Scientist: The target is a CRISPR-associated protein of the Csx3 family: MKEDVLFELEEKEKYTILSFRMEKNLVPSALYNLSPPNVNTRKGLILNGRGPIWLYAFLVHFYHPTPFLAVYDPRVGAVVIASHVPEFRPGDVLDIYLGEG

The starting nanobody, numbered sequentially along its chain, is: EVQLVESGGGVVQPGRSLRLSCAASGFSLDLFSMHWVRQAPGKGLEWIGNIRYDDKTNYNPSLKSLVTISRDDSTNTLYLQMNSLRAEDTAIYYCARSTIPYSYDISNFQYWGKGTLVTVSS

Computed backbone of the complex, before any changes:
């Protein structure tokens, strides 16, 4: 079985980091059978990876049920995109460093 | 609601030490870069230092030997320890949360406390 997107999870005390990478260019039909991993839905989620805009949009939508969702930008930090909890709002930037990737 | 409340200010004699506190509510201190800033009478804002998510600290070079920033995650409280206080350390001391973790630019601080006054007087 060939996987177009490789996922790795790292669960921390206050959030989970979902890292992803692709070994070759991804085509949109890869979404037909994309099966992102289950995550602890009681923790916020940080997406960490390089990928096309529509893959990021798919993952953000897929993980909407998490308390907050952020995207890691190595030049900025983890930018909160969505939140269901009052501690965070879109545009907040978490102070973390996950590397240059 | 994000709130920052400083305390521990007052009148102290030169040469003494003082620890200021900043109680945070509405967010976890260890997820943001937290800063101390002061303003002496008739002067502009002066950045003192920060503490990062990983406990690393950076200090204004002119104050580095005189101050220590720490935090207690169990009480969600930020601290500024000041030693060997001088008359020029008289100021209002503020804690603030950075919008951009890697920036020392005070114009980029999103939330500020109301400040606590420290007066160093003999």
């Amino acid at each position: 079985m060939k996987e177009d997107v490789l996922f790795e999870l790292e669960e921390k005390e206050k959030y989970t980091i979902l890292s992803f990478r692709m070994e070759k260019n991804l085509v949109p039909s890869a979404l037909y059978n994309l099966s992102p991993p289950n995550v602890n839905t009681r923790k916020g989620l940080i997406l960490n990876g390089r990928g096309p805009i529509w893959l990021y949009a798919f993952l953000v939508h897929f993980y909407h049920p998490t308390p907050f969702l952020a995207v890691y930008d190595p030049r900025v930090g983890a930018v909160v995109i969505a939140s269901h909890v009052p501690e965070f709002r879109p545009g907040d930037v978490l102070d973390i460093y996950l590397g240059e990737g | 609601e994000v709130q920052l409340v400083e305390s521990g200010g007052g009148v102290v004699q030169p040469g003494r030490s003082l620890r200021l506190s900043c109680a945070a509510s509405g967010f976890s201190l260890d997820l943001f870069s937290m800063h101390w800033v002061r303003q002496a009478p008739g002067k502009g804002l002066e950045w003192i230092g920060n503490i990062r998510y990983d406990d690393k600290t950076n200090y204004n070079p002119s104050l580095k030997s005189l101050v220590t920033i720490s935090r207690d995650d169990s009480t969600n409280t930020l601290y500024l320890q000041m030693n060997s206080l001088r008359a020029e350390d008289t100021a209002i001391y503020y804690c603030a949360r950075s919008t951009i973790p890697y920036s020392y630019d005070i114009s980029n601080f999103q939330y500020w406390g109301k400040g606590t006054l420290v007066t160093v007087s003999s």

All structures and binding outcomes here come from computation rather than measurement.

What does S33A do in the binder's CDR1?

Colleague: It is predicted to be harmless, with no gain, so the start remains the running best. Serine and alanine are both small, and each only grazes target Asp95. Elsewhere, binder Leu31 loses its packing against target Tyr15, and binder Tyr53 its hydrogen bond to target Tyr97.

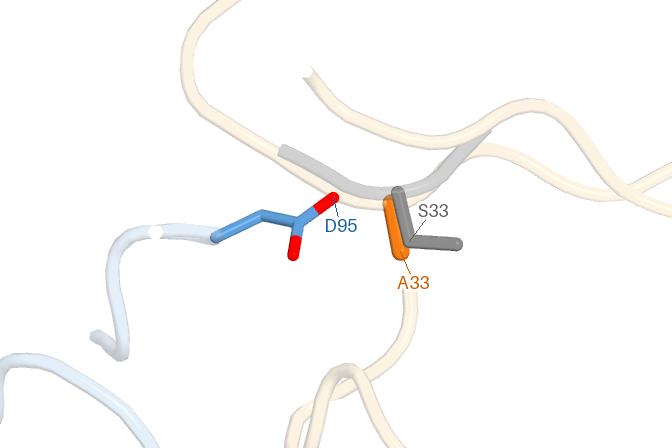
S33A beside target Asp95, with the old side chain gray, the new one orange and target residues blue. Dashes in these pictures mark polar contacts in a single prediction; a bond that most other predictions lack is treated as absent in the text.

Scientist: And Y53F in CDR2 with Y111D in CDR3?

Colleague: Predicted affinity is far lower, and the mutant cannot be placed reliably. Phenylalanine lacks the hydroxyl with which binder Tyr53 bonds to the backbone of target Tyr97, while binder Tyr111 only brushes target Arg89 in the running best. Either change could be responsible.

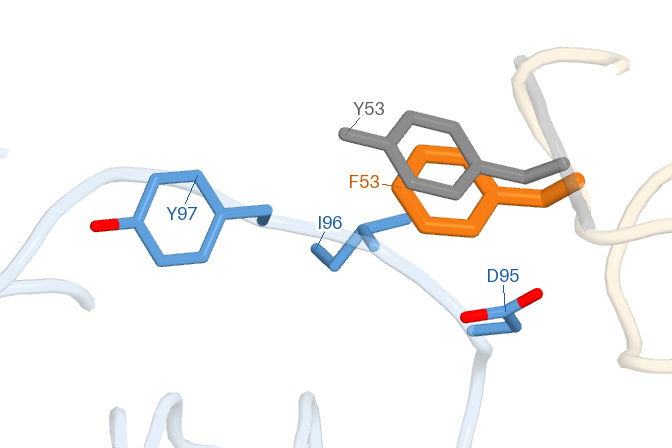
Y53F laid onto the earlier design's pose, with target Asp95, Ile96 and Tyr97.

Scientist: What about F32N in CDR1 with P101M in CDR3?

Colleague: The pair is predicted to be very harmful, leaving the binding geometry uncertain. In the running best, binder Phe32 lies against target Phe88, Val93 and Leu94, and binder Pro101 against target Val93 and Asp95. A polar amide and a flexible chain may suit this largely hydrophobic surface poorly.

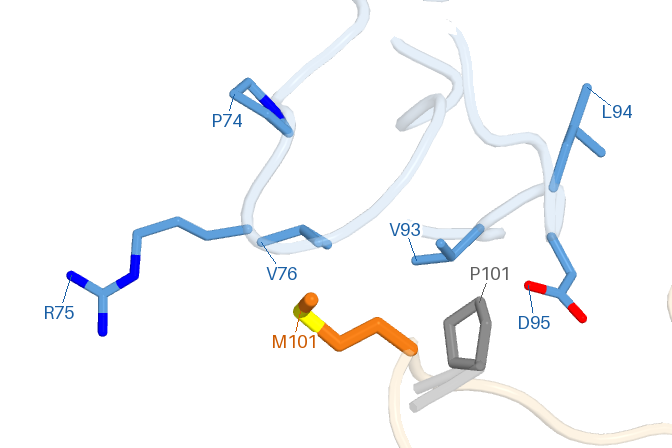
P101M with target residues including Val76, Val93 and Asp95.

Scientist: How does S28N in CDR1 fare with R52Q in CDR2?

Colleague: They are predicted to destabilize the complex greatly, and no dependable arrangement emerges. Before the changes, binder Ser28 hydrogen-bonds to target Lys14, and binder Arg52 forms a salt bridge with target Asp95. Neutral glutamine cannot keep that bridge, though its share of the loss is unknown.

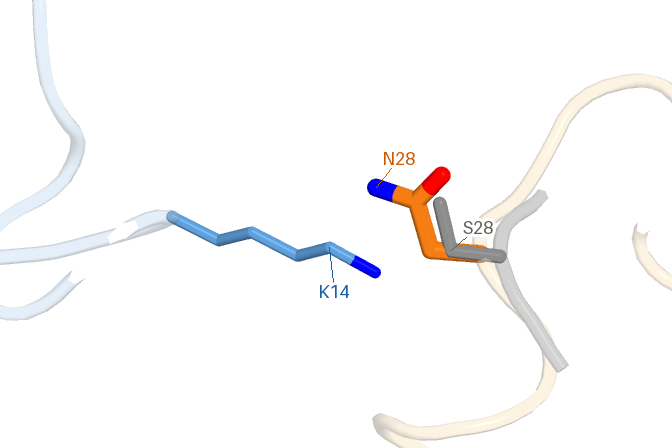
S28N with target Lys14.

Scientist: And Y53R alone?

Colleague: The modelled interface deteriorates. Arginine keeps contact with target Asp95 and Ile96 and hydrogen-bonds to target Tyr15, but gives up both packing and hydrogen bonding with target Tyr97. Tyrosine's ring seems the better fit.

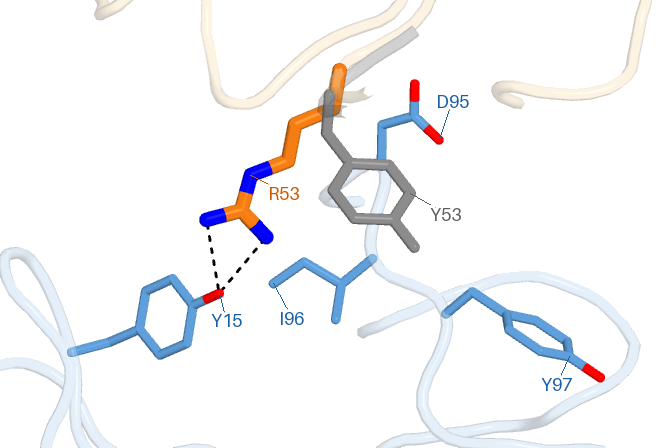
Y53R among target Tyr15, Asp95, Ile96 and Tyr97.

Scientist: What happens with S28P?

Colleague: It is predicted to be helpful and becomes the running best. The hydrogen bond to target Lys14 gives way to packing against target Glu87 and Phe88. Proline's nonpolar ring plausibly suits Phe88, and it may also stiffen CDR1.

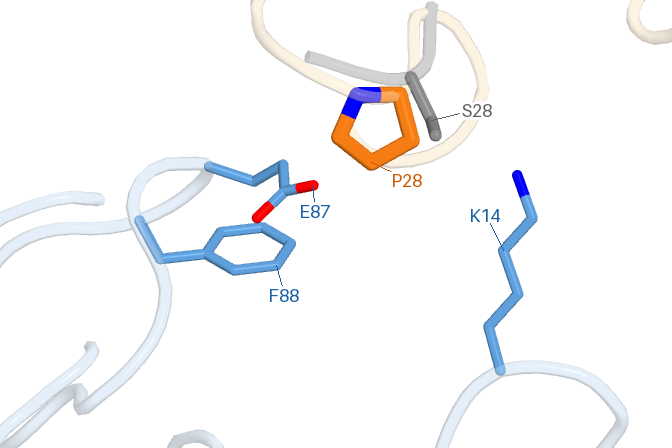
S28P with target Lys14, Glu87 and Phe88.

Scientist: What about S33D?

Colleague: Predicted affinity is much lower, with no trustworthy placement of the binder. The serine sits at the edge of target Asp95, so an aspartate there probably brings two negative charges together.

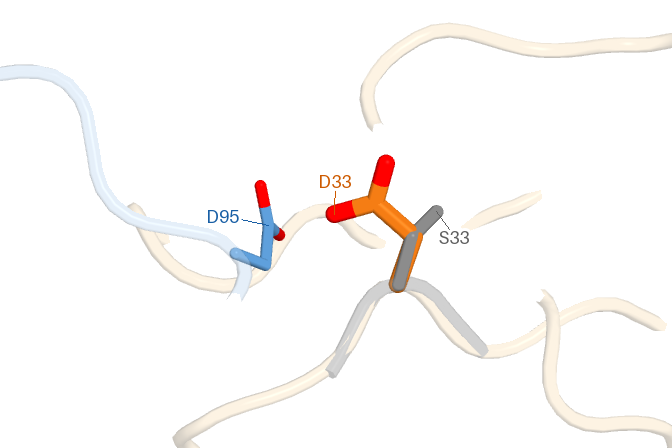
S33D laid onto the earlier design's pose, beside target Asp95.

Scientist: And Y111E?

Colleague: That is predicted to be harmful. In the running best, binder Tyr111 hydrogen-bonds to target Arg89, whereas glutamate hardly reaches it. An opposite charge apparently offers little unless it is positioned to pair.

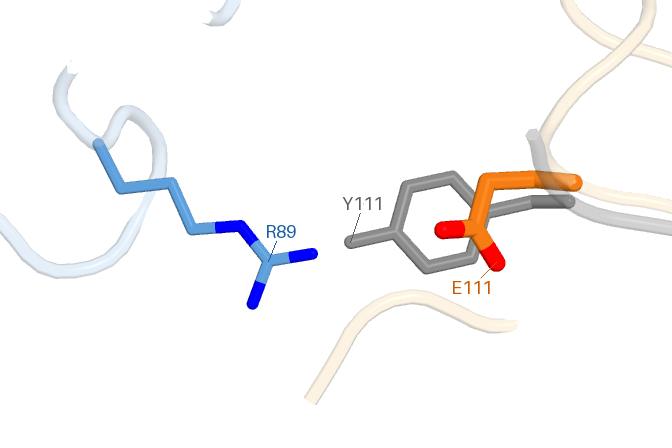
Y111E with target Arg89.

Scientist: What does D54E do in CDR2?

Colleague: Predicted affinity is far higher, making this mutant the running best. The contacts do not explain it, since neither acid steadily touches the target. Binder Tyr53 even loses its packing against target Ile96 and its hydrogen bond to target Tyr97, and binder Tyr102 loses a hydrogen bond to the backbone of target Arg75.

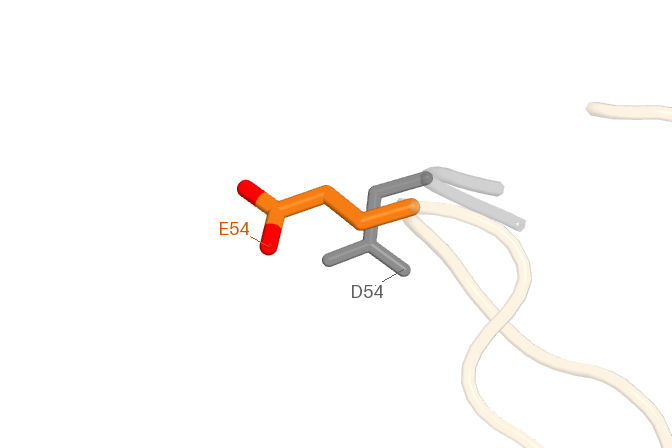
D54E, with no target residue close enough to draw.

Scientist: How about Y53N?

Colleague: It is predicted to destabilize the complex. Asparagine keeps the contacts with target Asp95 and adds a hydrogen bond to its backbone, but no longer rests against target Tyr97. The extra bond seems not to repay the lost aromatic packing.

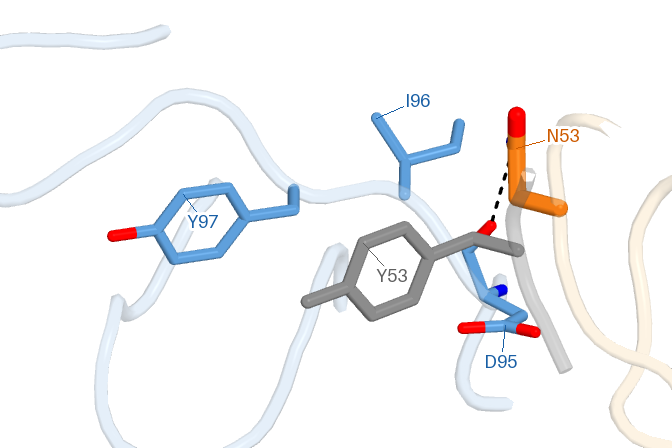
Y53N with target Asp95, Ile96 and Tyr97.

Scientist: And S33A combined with Y104R in CDR3?

Colleague: The modelled interface improves, and both changes join the running best. Binder Ala33 now sits against target Asp95, and binder Phe32 gains contact with target Asp92. Neither residue at binder position 104 makes a lasting target contact. S33A alone is neutral in the starting design, so the credit stays with the pair.

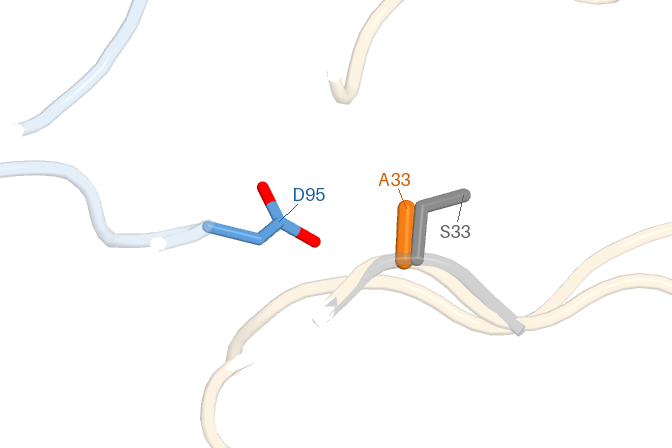
S33A beside target Asp95.

Scientist: What about D30E in CDR1?

Colleague: Predicted affinity is about the same, so the running best keeps Asp30. Both acids form a salt bridge with target Lys14, and the longer glutamate adds packing against it. Either length seems acceptable.

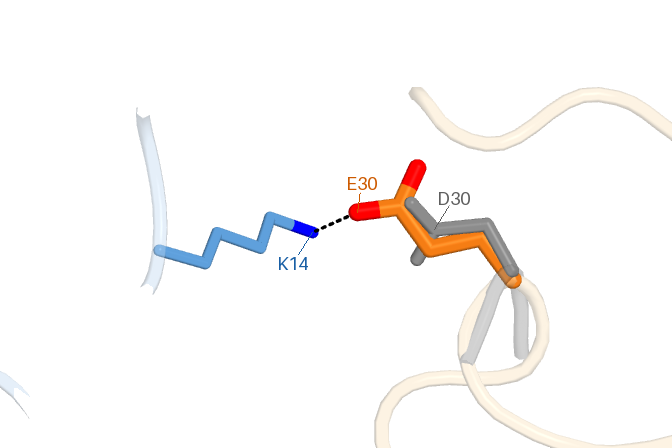
D30E with target Lys14.

Scientist: How does R52K fare with R97N in CDR3?

Colleague: The modelled interface deteriorates sharply. Lysine still touches target Asp95 but, despite its charge, loses the salt bridge, while asparagine gives up the bridge to target Asp92. The missing bridges are a likely cause, though this mutant cannot separate them.

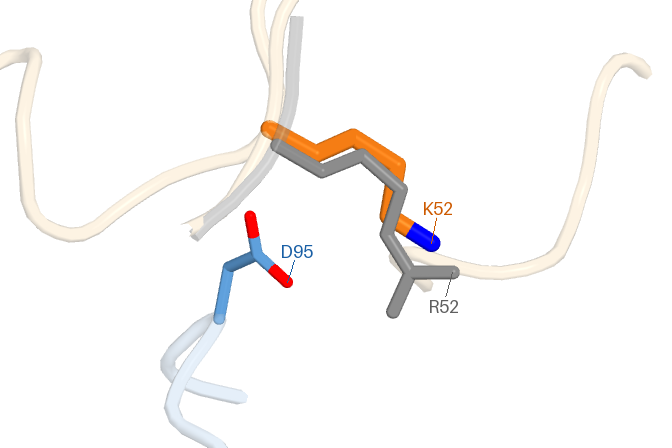
R52K with target Asp95.

Scientist: What about A33Y with Y53L?

Colleague: Together they are predicted to destabilize the complex severely. Binder Tyr33 still contacts target Asp95, but binder Leu53 keeps only its backbone hydrogen bond to that residue. Binder Pro28 and Pro101 also lose some packing. Crowding at 33, the missing ring at 53, or both could be responsible.

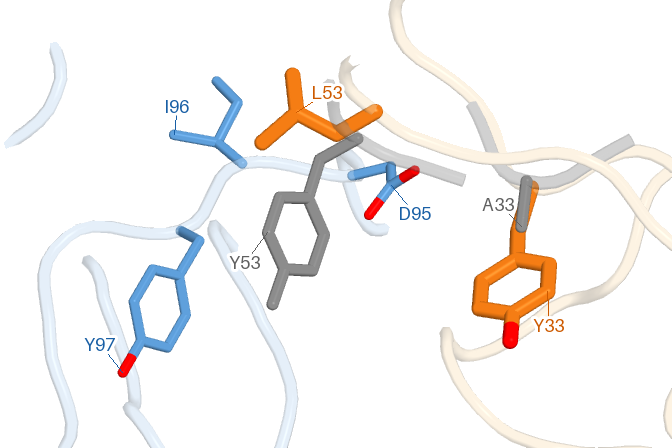
Y53L and A33Y with target Asp95, Ile96 and Tyr97.

Scientist: And R97G by itself?

Colleague: It is predicted to be very harmful. Glycine loses the salt bridge to target Asp92 and offers no stable contact in return. That suggests the bridge matters greatly, although glycine could also loosen CDR3.

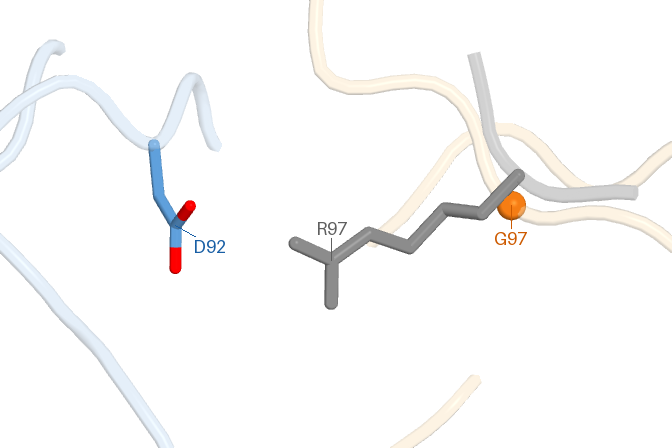
R97G with target Asp92.

Scientist: What do P28L and F32N do together?

Colleague: Predicted affinity is far lower. Leucine keeps contact with target Phe88 but loses Glu87. Asparagine merely skims target Val93 and Asp95, whereas phenylalanine presses against target Phe88, Asp92 and Leu94. Both mutants containing F32N fare badly, hinting that the ring matters, but neither isolates it.

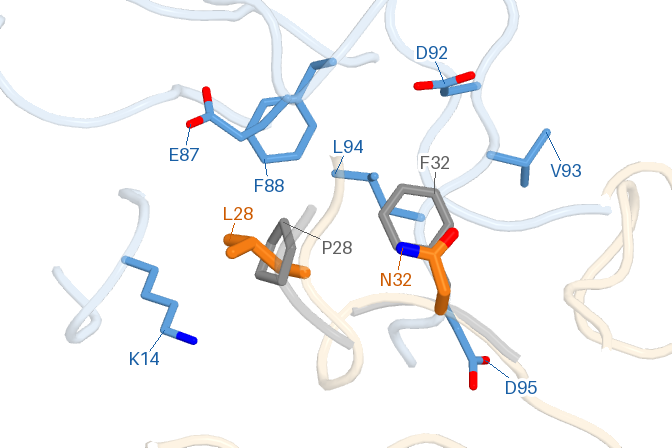
F32N and P28L with target residues including Glu87, Phe88, Asp92 and Leu94.

Scientist: How about Y102G in CDR3?

Colleague: This change is predicted to be harmless, and the running best stays as it is. Tyrosine leans on target Val76, while glycine makes no persistent contact, so that packing appears dispensable.

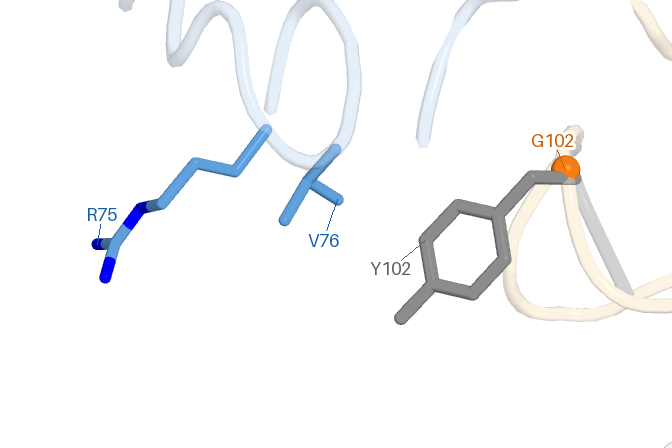
Y102G with target Arg75 and Val76.

Scientist: And L31Y in CDR1 with Y53K?

Colleague: The modelled interface deteriorates greatly. Binder Tyr31 keeps leucine's contacts with target Lys14, Tyr15, Phe88 and Asp95 and adds Leu94. However, binder Lys53 loses contact with target Tyr97, and binder Ala33 its packing against target Asp95. Losing the ring at 53 may contribute, as may extra bulk at 31.

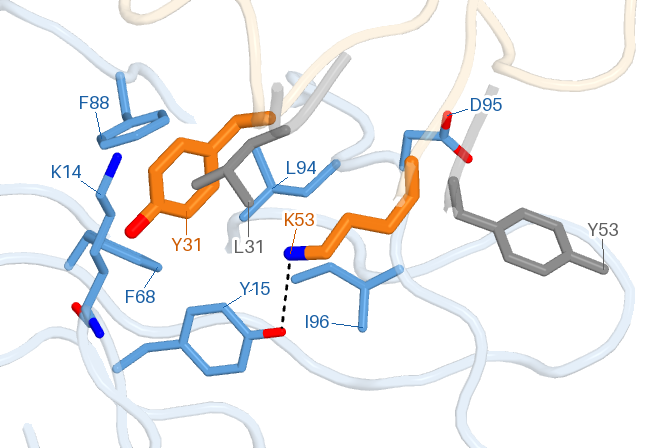
L31Y and Y53K with target residues including Tyr15, Phe88, Leu94 and Asp95.

Scientist: What does P101I do?

Colleague: It is predicted to be strongly harmful. Isoleucine stays against target Asp95 but trades Val93 for Val76, and binder Tyr102 gains a hydrogen bond to the backbone of target Pro74. Proline may hold CDR3 in a shape that fits the target's strand.

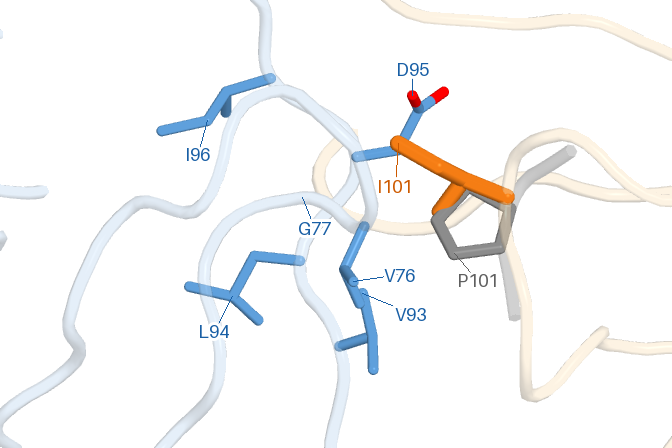
P101I with target residues including Val76, Val93 and Asp95.

Scientist: Which design is best overall?

Colleague: The one carrying S28P, S33A, D54E and Y104R, with a confidently modelled interface and far higher predicted affinity than the start: EVQLVESGGGVVQPGRSLRLSCAASGFPLDLFAMHWVRQAPGKGLEWIGNIRYEDKTNYNPSLKSLVTISRDDSTNTLYLQMNSLRAEDTAIYYCARSTIPYSRDISNFQYWGKGTLVTVSS

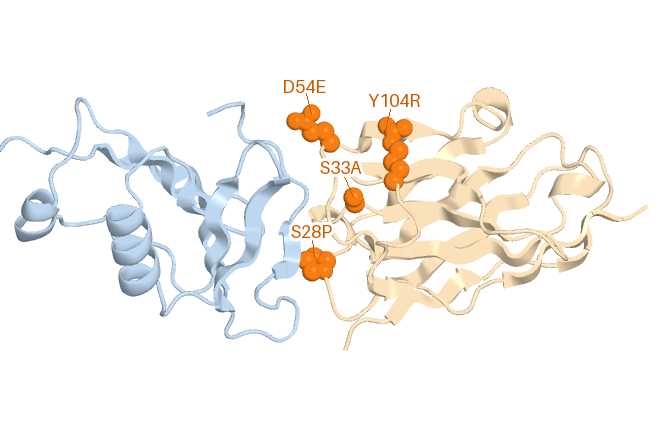
The final complex, with the target pale blue, the binder pale orange and the changed side chains as orange spheres.

Scientist: What does this target want from a binder?

Colleague: The predictions favor arginines at binder positions 52 and 97, pairing with target Asp95 and Asp92 respectively, with clearer evidence for 97. Either acid at binder position 30 can meet target Lys14.

Around target Phe88, they favor nonpolar packing from binder Pro28, Leu31 and Phe32. Binder Tyr53 supplies a ring against target Tyr97, binder Pro101 fits against target Val93, and the backbones of binder residues 31 and 53 hydrogen-bond to target Asp95. Binder position 33 appears best kept small and uncharged. Binder Glu54 is favored for reasons the contacts leave open, and binder Arg104 is supported only alongside Ala33.

The predictions argue against removing the binder's bridging arginines, replacing its Tyr53 or Pro101, or placing an acid at its positions 33 or 111.